# Side-chain swaps in a minibinder against TerB

The target was the tellurite resistance protein TerB from Enhygromyxa salina.

Target sequence: MAERDRILASLRVWVATAWADGTIADPERAALRRLIGYAQISEAEKAEAQTWLDSPINLEVGDLHELSLVRRQFIYRVAAALTRVDDNVDSAERALLDKLRAALDVDPGEAAEPDPE

Starting binder sequence: PSPAERILERLREVGIATAKEFLKENPGAAPARRRRARRVVRSLEAGGDIDANWDAVWPVLWG

The two are predicted to dock like this:
């Protein structure tokens, strides 16, 4: 599978995350337009991704769960950064982020101290 | 700073953390990829423009 397909799928995840409560805030829309514009994908793929900002799309992780841990964590961390636009994370955004974390099988960022046992 | 600028600052921090994690988890990766990751860290930590540096982050992770 081409790396550009995985970049496009990651962008789709981020756009879907921004739609979590049924709307995209203007700052999220602006950030996503910039991320799409700088992505290493074709102009046709960029045009497709820009259309995702016009109406809600569902979260679909697909084959992204098969990526390396570093790549899966990157996808999750970008999604989390997008949803905290006003320091006010609503329950829909939190629920979607939890679903995404589970689907990507990423460490919750635990700086785990080993259990003494 | 505007709400959009706060999002971009958070994304800059994500880029830094991701490139550092790549270097930590991939000591055997191709030297060019590791050099690129180090360049990303230096540029973003120096306050480099995040959207220009996102172009460099994608090749580190996928290229």
């Amino acid at each position: 599978m081409a790396e550009r397909d995985r970049i496009l799928a990651s962008l789709r995840v981020w756009v879907a995350t921004a739609w979590a409560d049924g709307t995209i805030a203007d700052p999220e829309r602006a950030a996503l337009r910039r991320l799409i514009g700088y992505a290493q994908i074709s102009e046709a793929e960029k045009a497709e991704a820009q259309t995702w900002l016009d109406s809600p799309i569902n979260l679909e992780v697909g084959d992204l769960h098969e990526l390396s841990l570093v790549r899966r964590q990157f996808i999750y961390r970008v999604a989390a950064a997008l949803t905290r636009v006003d320091d006010n994370v609503d329950s829909a955004e939190r629920a979607l982020l939890d679903k995404l974390r589970a689907a990507l099988d990423v460490d919750p960022g635990e700086a785990a101290e080993p259990d003494p046992e | 700073p505007s709400p959009a600028e706060r999002i971009l600052e958070r994304l800059r921090e994500v880029g830094i953390a991701t490139a550092k994690e790549f270097l930590k988890e991939n000591p055997g990766a191709a030297p060019a990829r590791r050099r690129r990751a180090r360049r990303v860290v230096r540029s973003l930590e120096a306050g480099g423009d995040i959207d220009a540096n996102w172009d460099a982050v994608w090749p580190v992770l996928w290229g």

All structures and effects on binding described here were computed rather than measured.

## A17S+E21N

Predicted affinity was essentially unchanged by A17S+E21N in binder helix 1, and the starting design remained the parent. S17 formed a hydrogen bond to target R77, which alanine had only grazed, while position 21 traded a marginal contact with target Q73 for one with V70. Binder R10 lost its salt bridge to target D87, possibly offsetting the new bond.

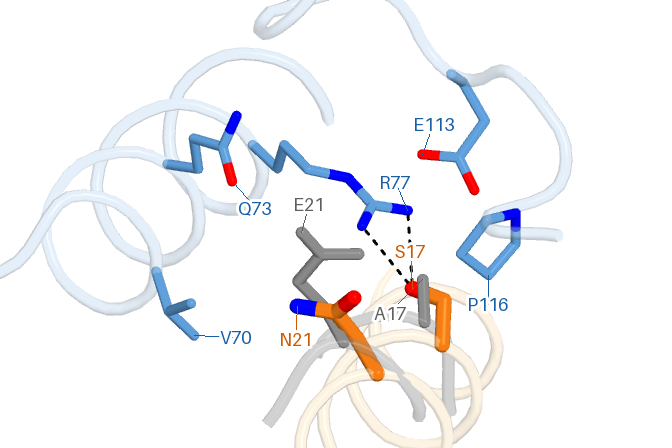
A17S+E21N near target V70, Q73 and R77, with old side chains in gray, new ones in orange and target residues in blue. Only one of the repeated predictions is pictured each time, with dashes for its possible hydrogen bonds; the text counts only contacts that most of the models share.

## P3W

With P3W, predicted affinity fell, and the swap was dropped. Proline at the start of helix 1 had rested against target P27. The variant could not be placed reliably, so contacts did not explain the decrease.

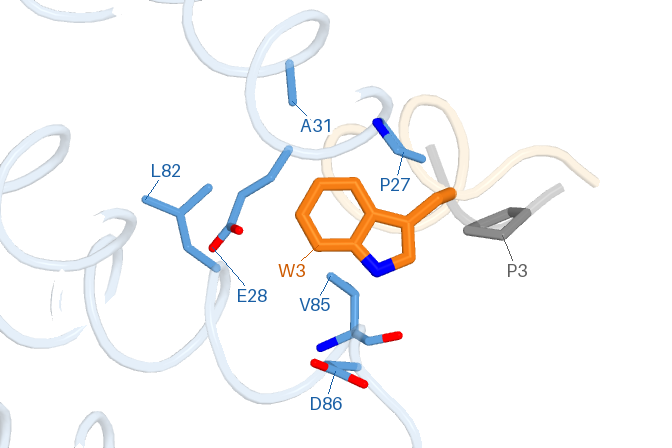
P3W beside target P27, E28 and V85.

## D51W

D51W in helix 3 raised predicted affinity sharply and became the parent. Aspartate had lain against target R34 and Y38, forming a salt bridge with R34. Tryptophan gave up the bridge but kept both neighbors and also reached target L35. Its broad ring probably buried more nonpolar surface on this target helix.

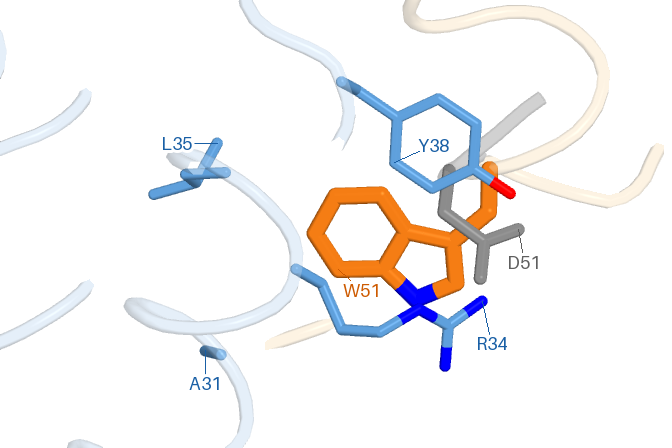
D51W with target R34, L35 and Y38.

## L11E+L61V

Predicted affinity fell steeply with L11E+L61V, and the parent was retained. Binder L11 had contacted target V78 and A81, while binder L61 had met target F74 and made a backbone hydrogen bond to R71. No dependable complex was obtained. A charge facing the nonpolar V78 patch was a plausible cause, although this variant did not separate the swaps.

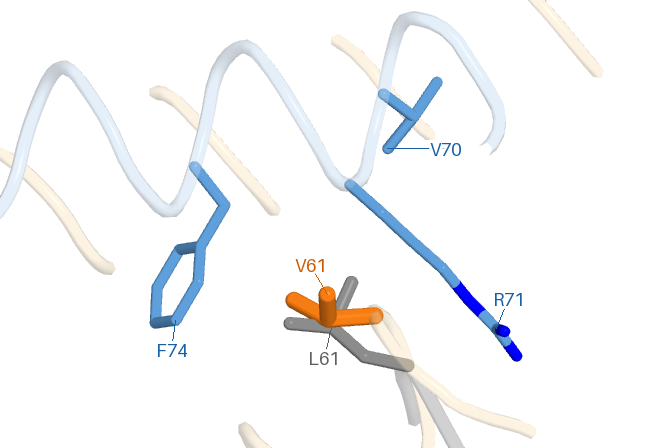
L61V near target V70, R71 and F74.

## T18V+W51Y+W58N

T18V+W51Y+W58N produced a large decrease in predicted affinity and was discarded. Binder V18 still met target F74, and binder Y51 retained the partners of tryptophan. N58, however, made no lasting contact where W58 had reached target I7, W14 and F74. That lost hydrophobic packing may have contributed, but no swap was tested alone.

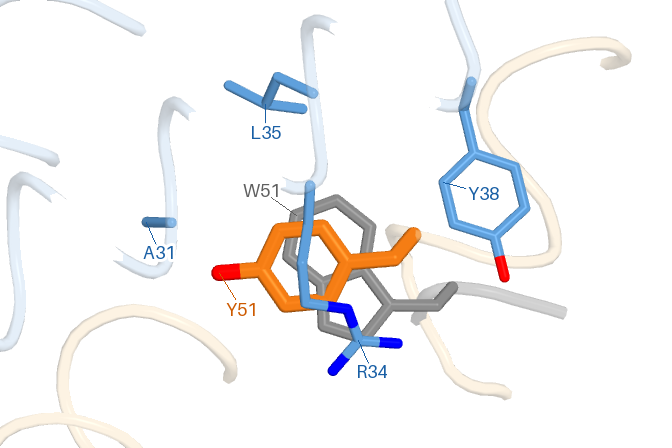
W51Y against target R34, L35 and Y38.

## R10E+W58Y

Combining R10E+W58Y greatly lowered predicted affinity, so neither swap was kept. Binder R10 had lain along target A81 and R84, hydrogen-bonded to the R84 backbone and paired with D87. Glutamate would be expected to repel D87, and tyrosine offered less surface than W58 for target I7, W14 and F74. Both explanations remained tentative because the binder's placement was uncertain.

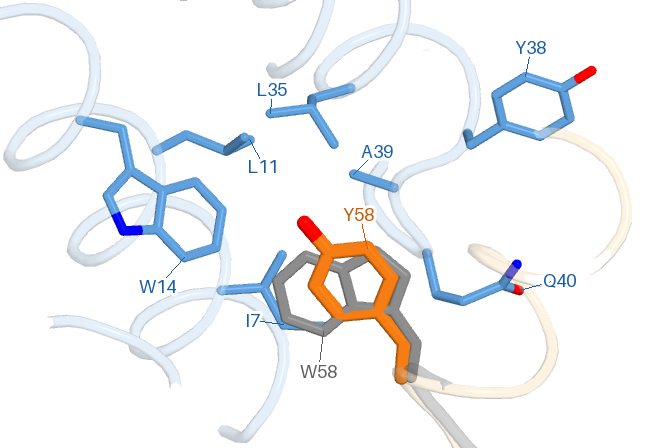
W58Y among target I7, W14, Y38 and Q40.

## V14F+A17F+E21P

Predicted affinity decreased sharply for V14F+A17F+E21P, leaving the parent in place. All three binder positions had faced target R77: V14 sat between it and target F74, A17 brushed it, and E21 formed a salt bridge. The variant had no well-defined binding geometry. The rings may have crowded this face, and proline may have disrupted helix 1.

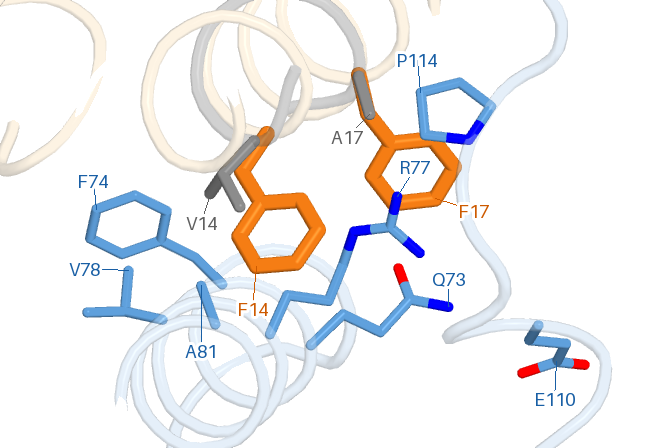
V14F and A17F near target F74, R77 and V78.

## I7V+V14L

I7V+V14L brought a large fall in predicted affinity and was set aside. Binder I7 had contacted target P27, E28 and V85, and binder V14 had met target F74 and R77. The new contacts could not be modelled with confidence. Since both swaps preserved hydrophobicity, the result suggested that shape mattered at one or both sites.

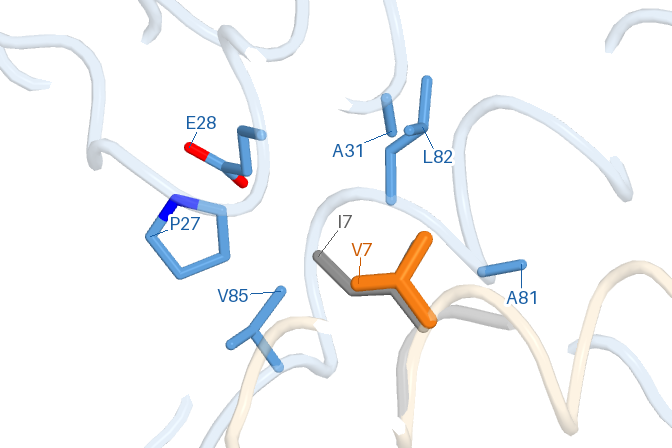
I7V beside target P27, E28 and V85.

## E21L+W58M

Predicted affinity rose with E21L+W58M, and both swaps were carried forward. Binder L21 exchanged a salt bridge to target R77 for packing against V70 and Q73, and binder E25 gained contact with target L69. M58 lacked the persistent contacts of tryptophan, and binder R10 lost its bridge to target D87. The added packing along helix 1 may have outweighed these losses, though neither swap was isolated.

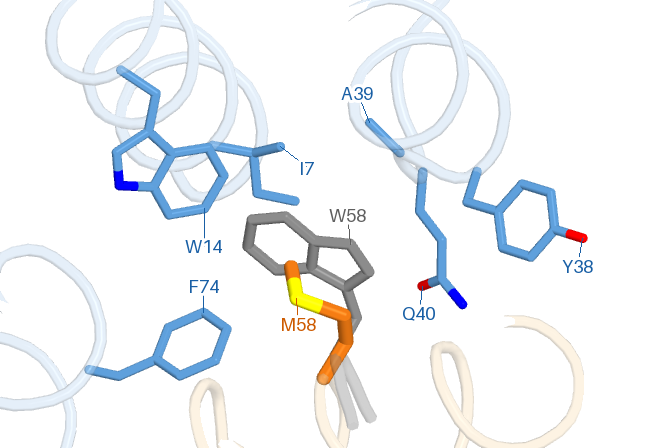
W58M with target I7, W14, Q40 and F74.

## W51V

W51V sharply decreased predicted affinity and was not adopted. Valine still touched target R34 and Y38 but fell short of L35, and binder L11 and E25 lost contact with target A81 and L69, respectively. Gains elsewhere, including a salt bridge from binder D49 to target R34, apparently did not compensate.

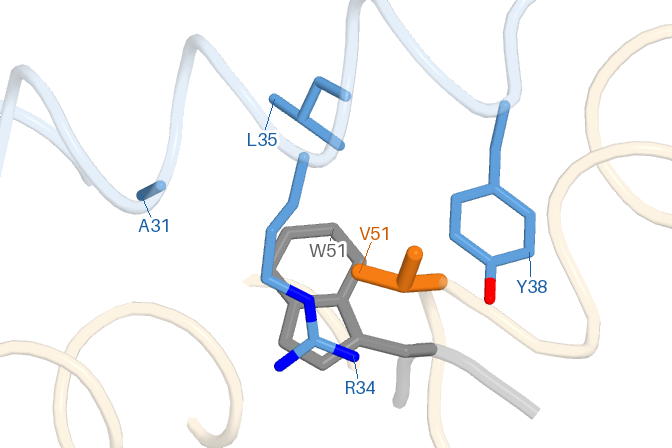
W51V facing target R34, L35 and Y38.

## W51D

Reverting to aspartate with W51D lowered predicted affinity, so the parent kept W51. Contact with target L35 was again lost, but the salt bridge from position 51 to target R34 returned. That pairing may explain why aspartate cost less than valine, which offered neither charge nor reach.

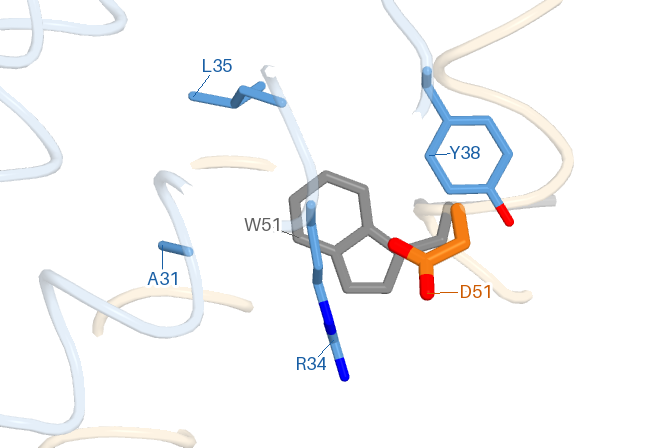
W51D near target R34, L35 and Y38.

## W62Q

Predicted affinity held roughly steady after W62Q, and the parent was unchanged. Tryptophan had leaned on target I7 and R71, whereas glutamine only skimmed target E3 and Q40. Binder L61 gained packing against R71, so either it compensated or the ring near the binder's end contributed little.

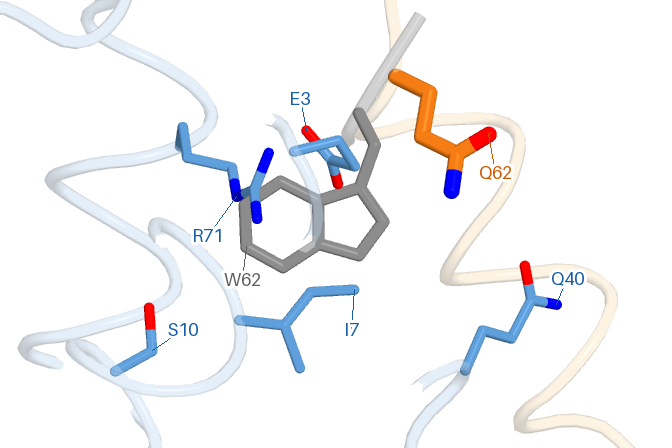
W62Q among target E3, I7, Q40 and R71.

## L61V

On its own, L61V increased predicted affinity and entered the parent. Valine preserved the contact with target F74 and added packing and a backbone hydrogen bond to R71, while binder W62 reached target R6 and L67. The shorter side chain perhaps let the end of helix 3 settle closer. This pointed to L11E as the likelier liability in L11E+L61V, although the parents differed.

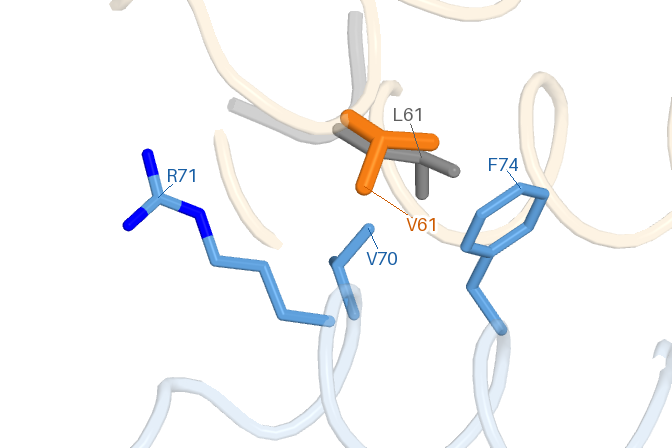
L61V alongside target V70, R71 and F74.

## A4K+W51D+V57L

A4K+W51D+V57L gave a rise in predicted affinity and became the parent. Binder K4 engaged target P27 more fully than alanine had, while L57, like valine, scarcely reached target F74. Binder D51 lost target L35 but formed a salt bridge with R34 and a hydrogen bond to Y38. Binder L8 and W54 gained contacts with target R34 and V78, respectively, as binder L11 lost its packing on V78 and A81.

Because W51D alone had been unfavorable in an earlier parent, its effect probably depended on the surrounding sequence. The gain could not be assigned to any single swap.

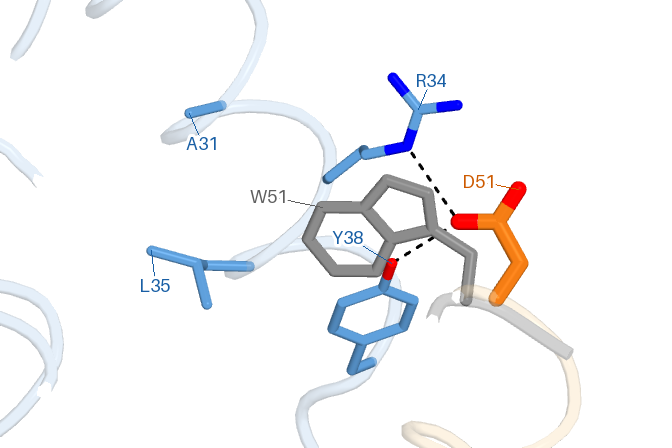
W51D beside target A31, R34, L35 and Y38.

## T18L

Predicted affinity decreased with T18L, and threonine was retained. Leucine kept the contact with target F74 and added Q73, but binder V14 lost its packing on F74, as did binder A17 on target R77. The larger side chain may have lifted its neighbors away from the target helix.

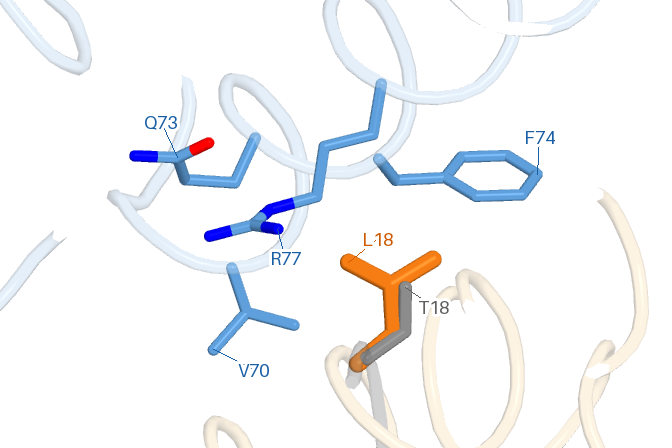
T18L near target Q73, F74 and R77.

## K4E+A17P+K20R

A steep fall in predicted affinity followed K4E+A17P+K20R, which was rejected. Binder positions 4 and 17 still met target P27 and R77, respectively, and position 20 remained without a stable partner. Small contact gains and losses elsewhere did not readily explain the size of the effect. Proline may have destabilized helix 1, though the charge reversal at position 4 could also have mattered.

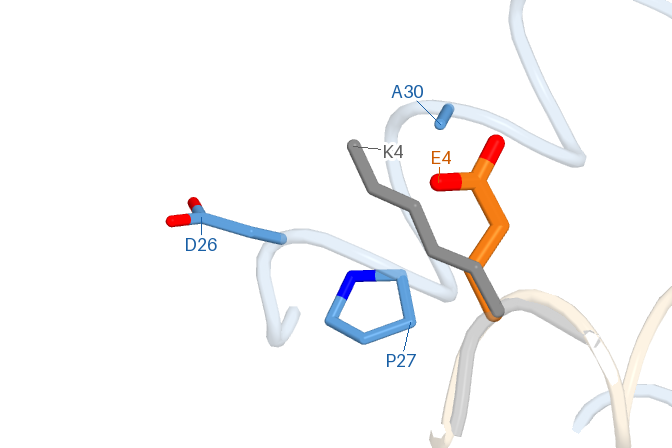
K4E next to target D26, P27 and A30.

## M58R

M58R lowered predicted affinity and was not kept. In this parent, methionine lay against target Y38, Q40 and F74. Arginine kept Q40 and hydrogen-bonded to the Y38 backbone but lost packing on both aromatic residues, suggesting that nonpolar contact was worth more here.

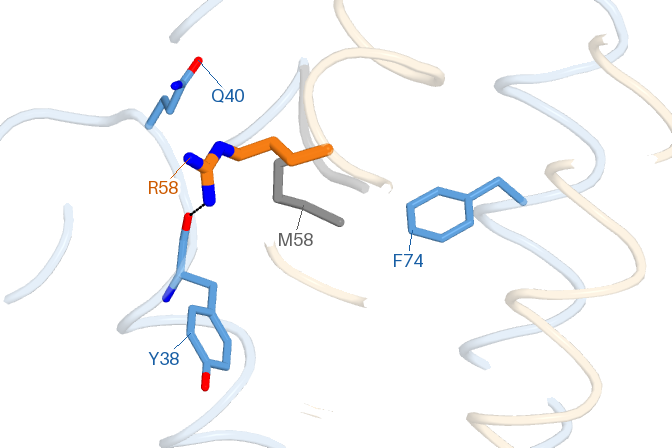
M58R with target Y38, Q40 and F74.

## Final design and target preferences

The best design carried A4K+E21L+V57L+W58M+L61V, with position 51 back at aspartate. Its complex was confidently modelled, and its predicted affinity was far above that of the start.

Final binder sequence: PSPKERILERLREVGIATAKLFLKENPGAAPARRRRARRVVRSLEAGGDIDANWDALMPVVWG

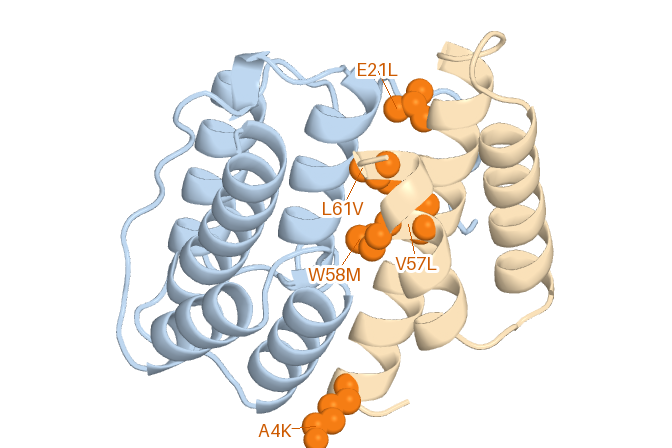
The final complex, with the target in pale blue, the binder in pale orange and side chains that differ from the start as orange spheres.

The predictions favored a closely fitted, largely nonpolar face on binder helices 1 and 3, centered on target F74. On helix 1, this meant compact V14, A17 and T18 against target F74 and R77, flanked by I7 at target P27 and L21 at target V70. Binder R10 supplied a positive charge near target D87. Several of these preferences rested on combined swaps.

On helix 3, the favored design had W54, never varied, spanning target L35, Y38, F74 and V78, with hydrophobic methionine at 58 and compact valine at 61. Position 51 suited either tryptophan reaching target L35 or, depending on the surrounding sequence, aspartate pairing with R34. Position 62 tolerated glutamine.

Single swaps argued against tryptophan at binder position 3, leucine at 18, valine at 51 and arginine at 58. With less certainty, the predictions also disfavored acidic residues at 10 and 11, extra bulk at 14 and proline within the body of helix 1.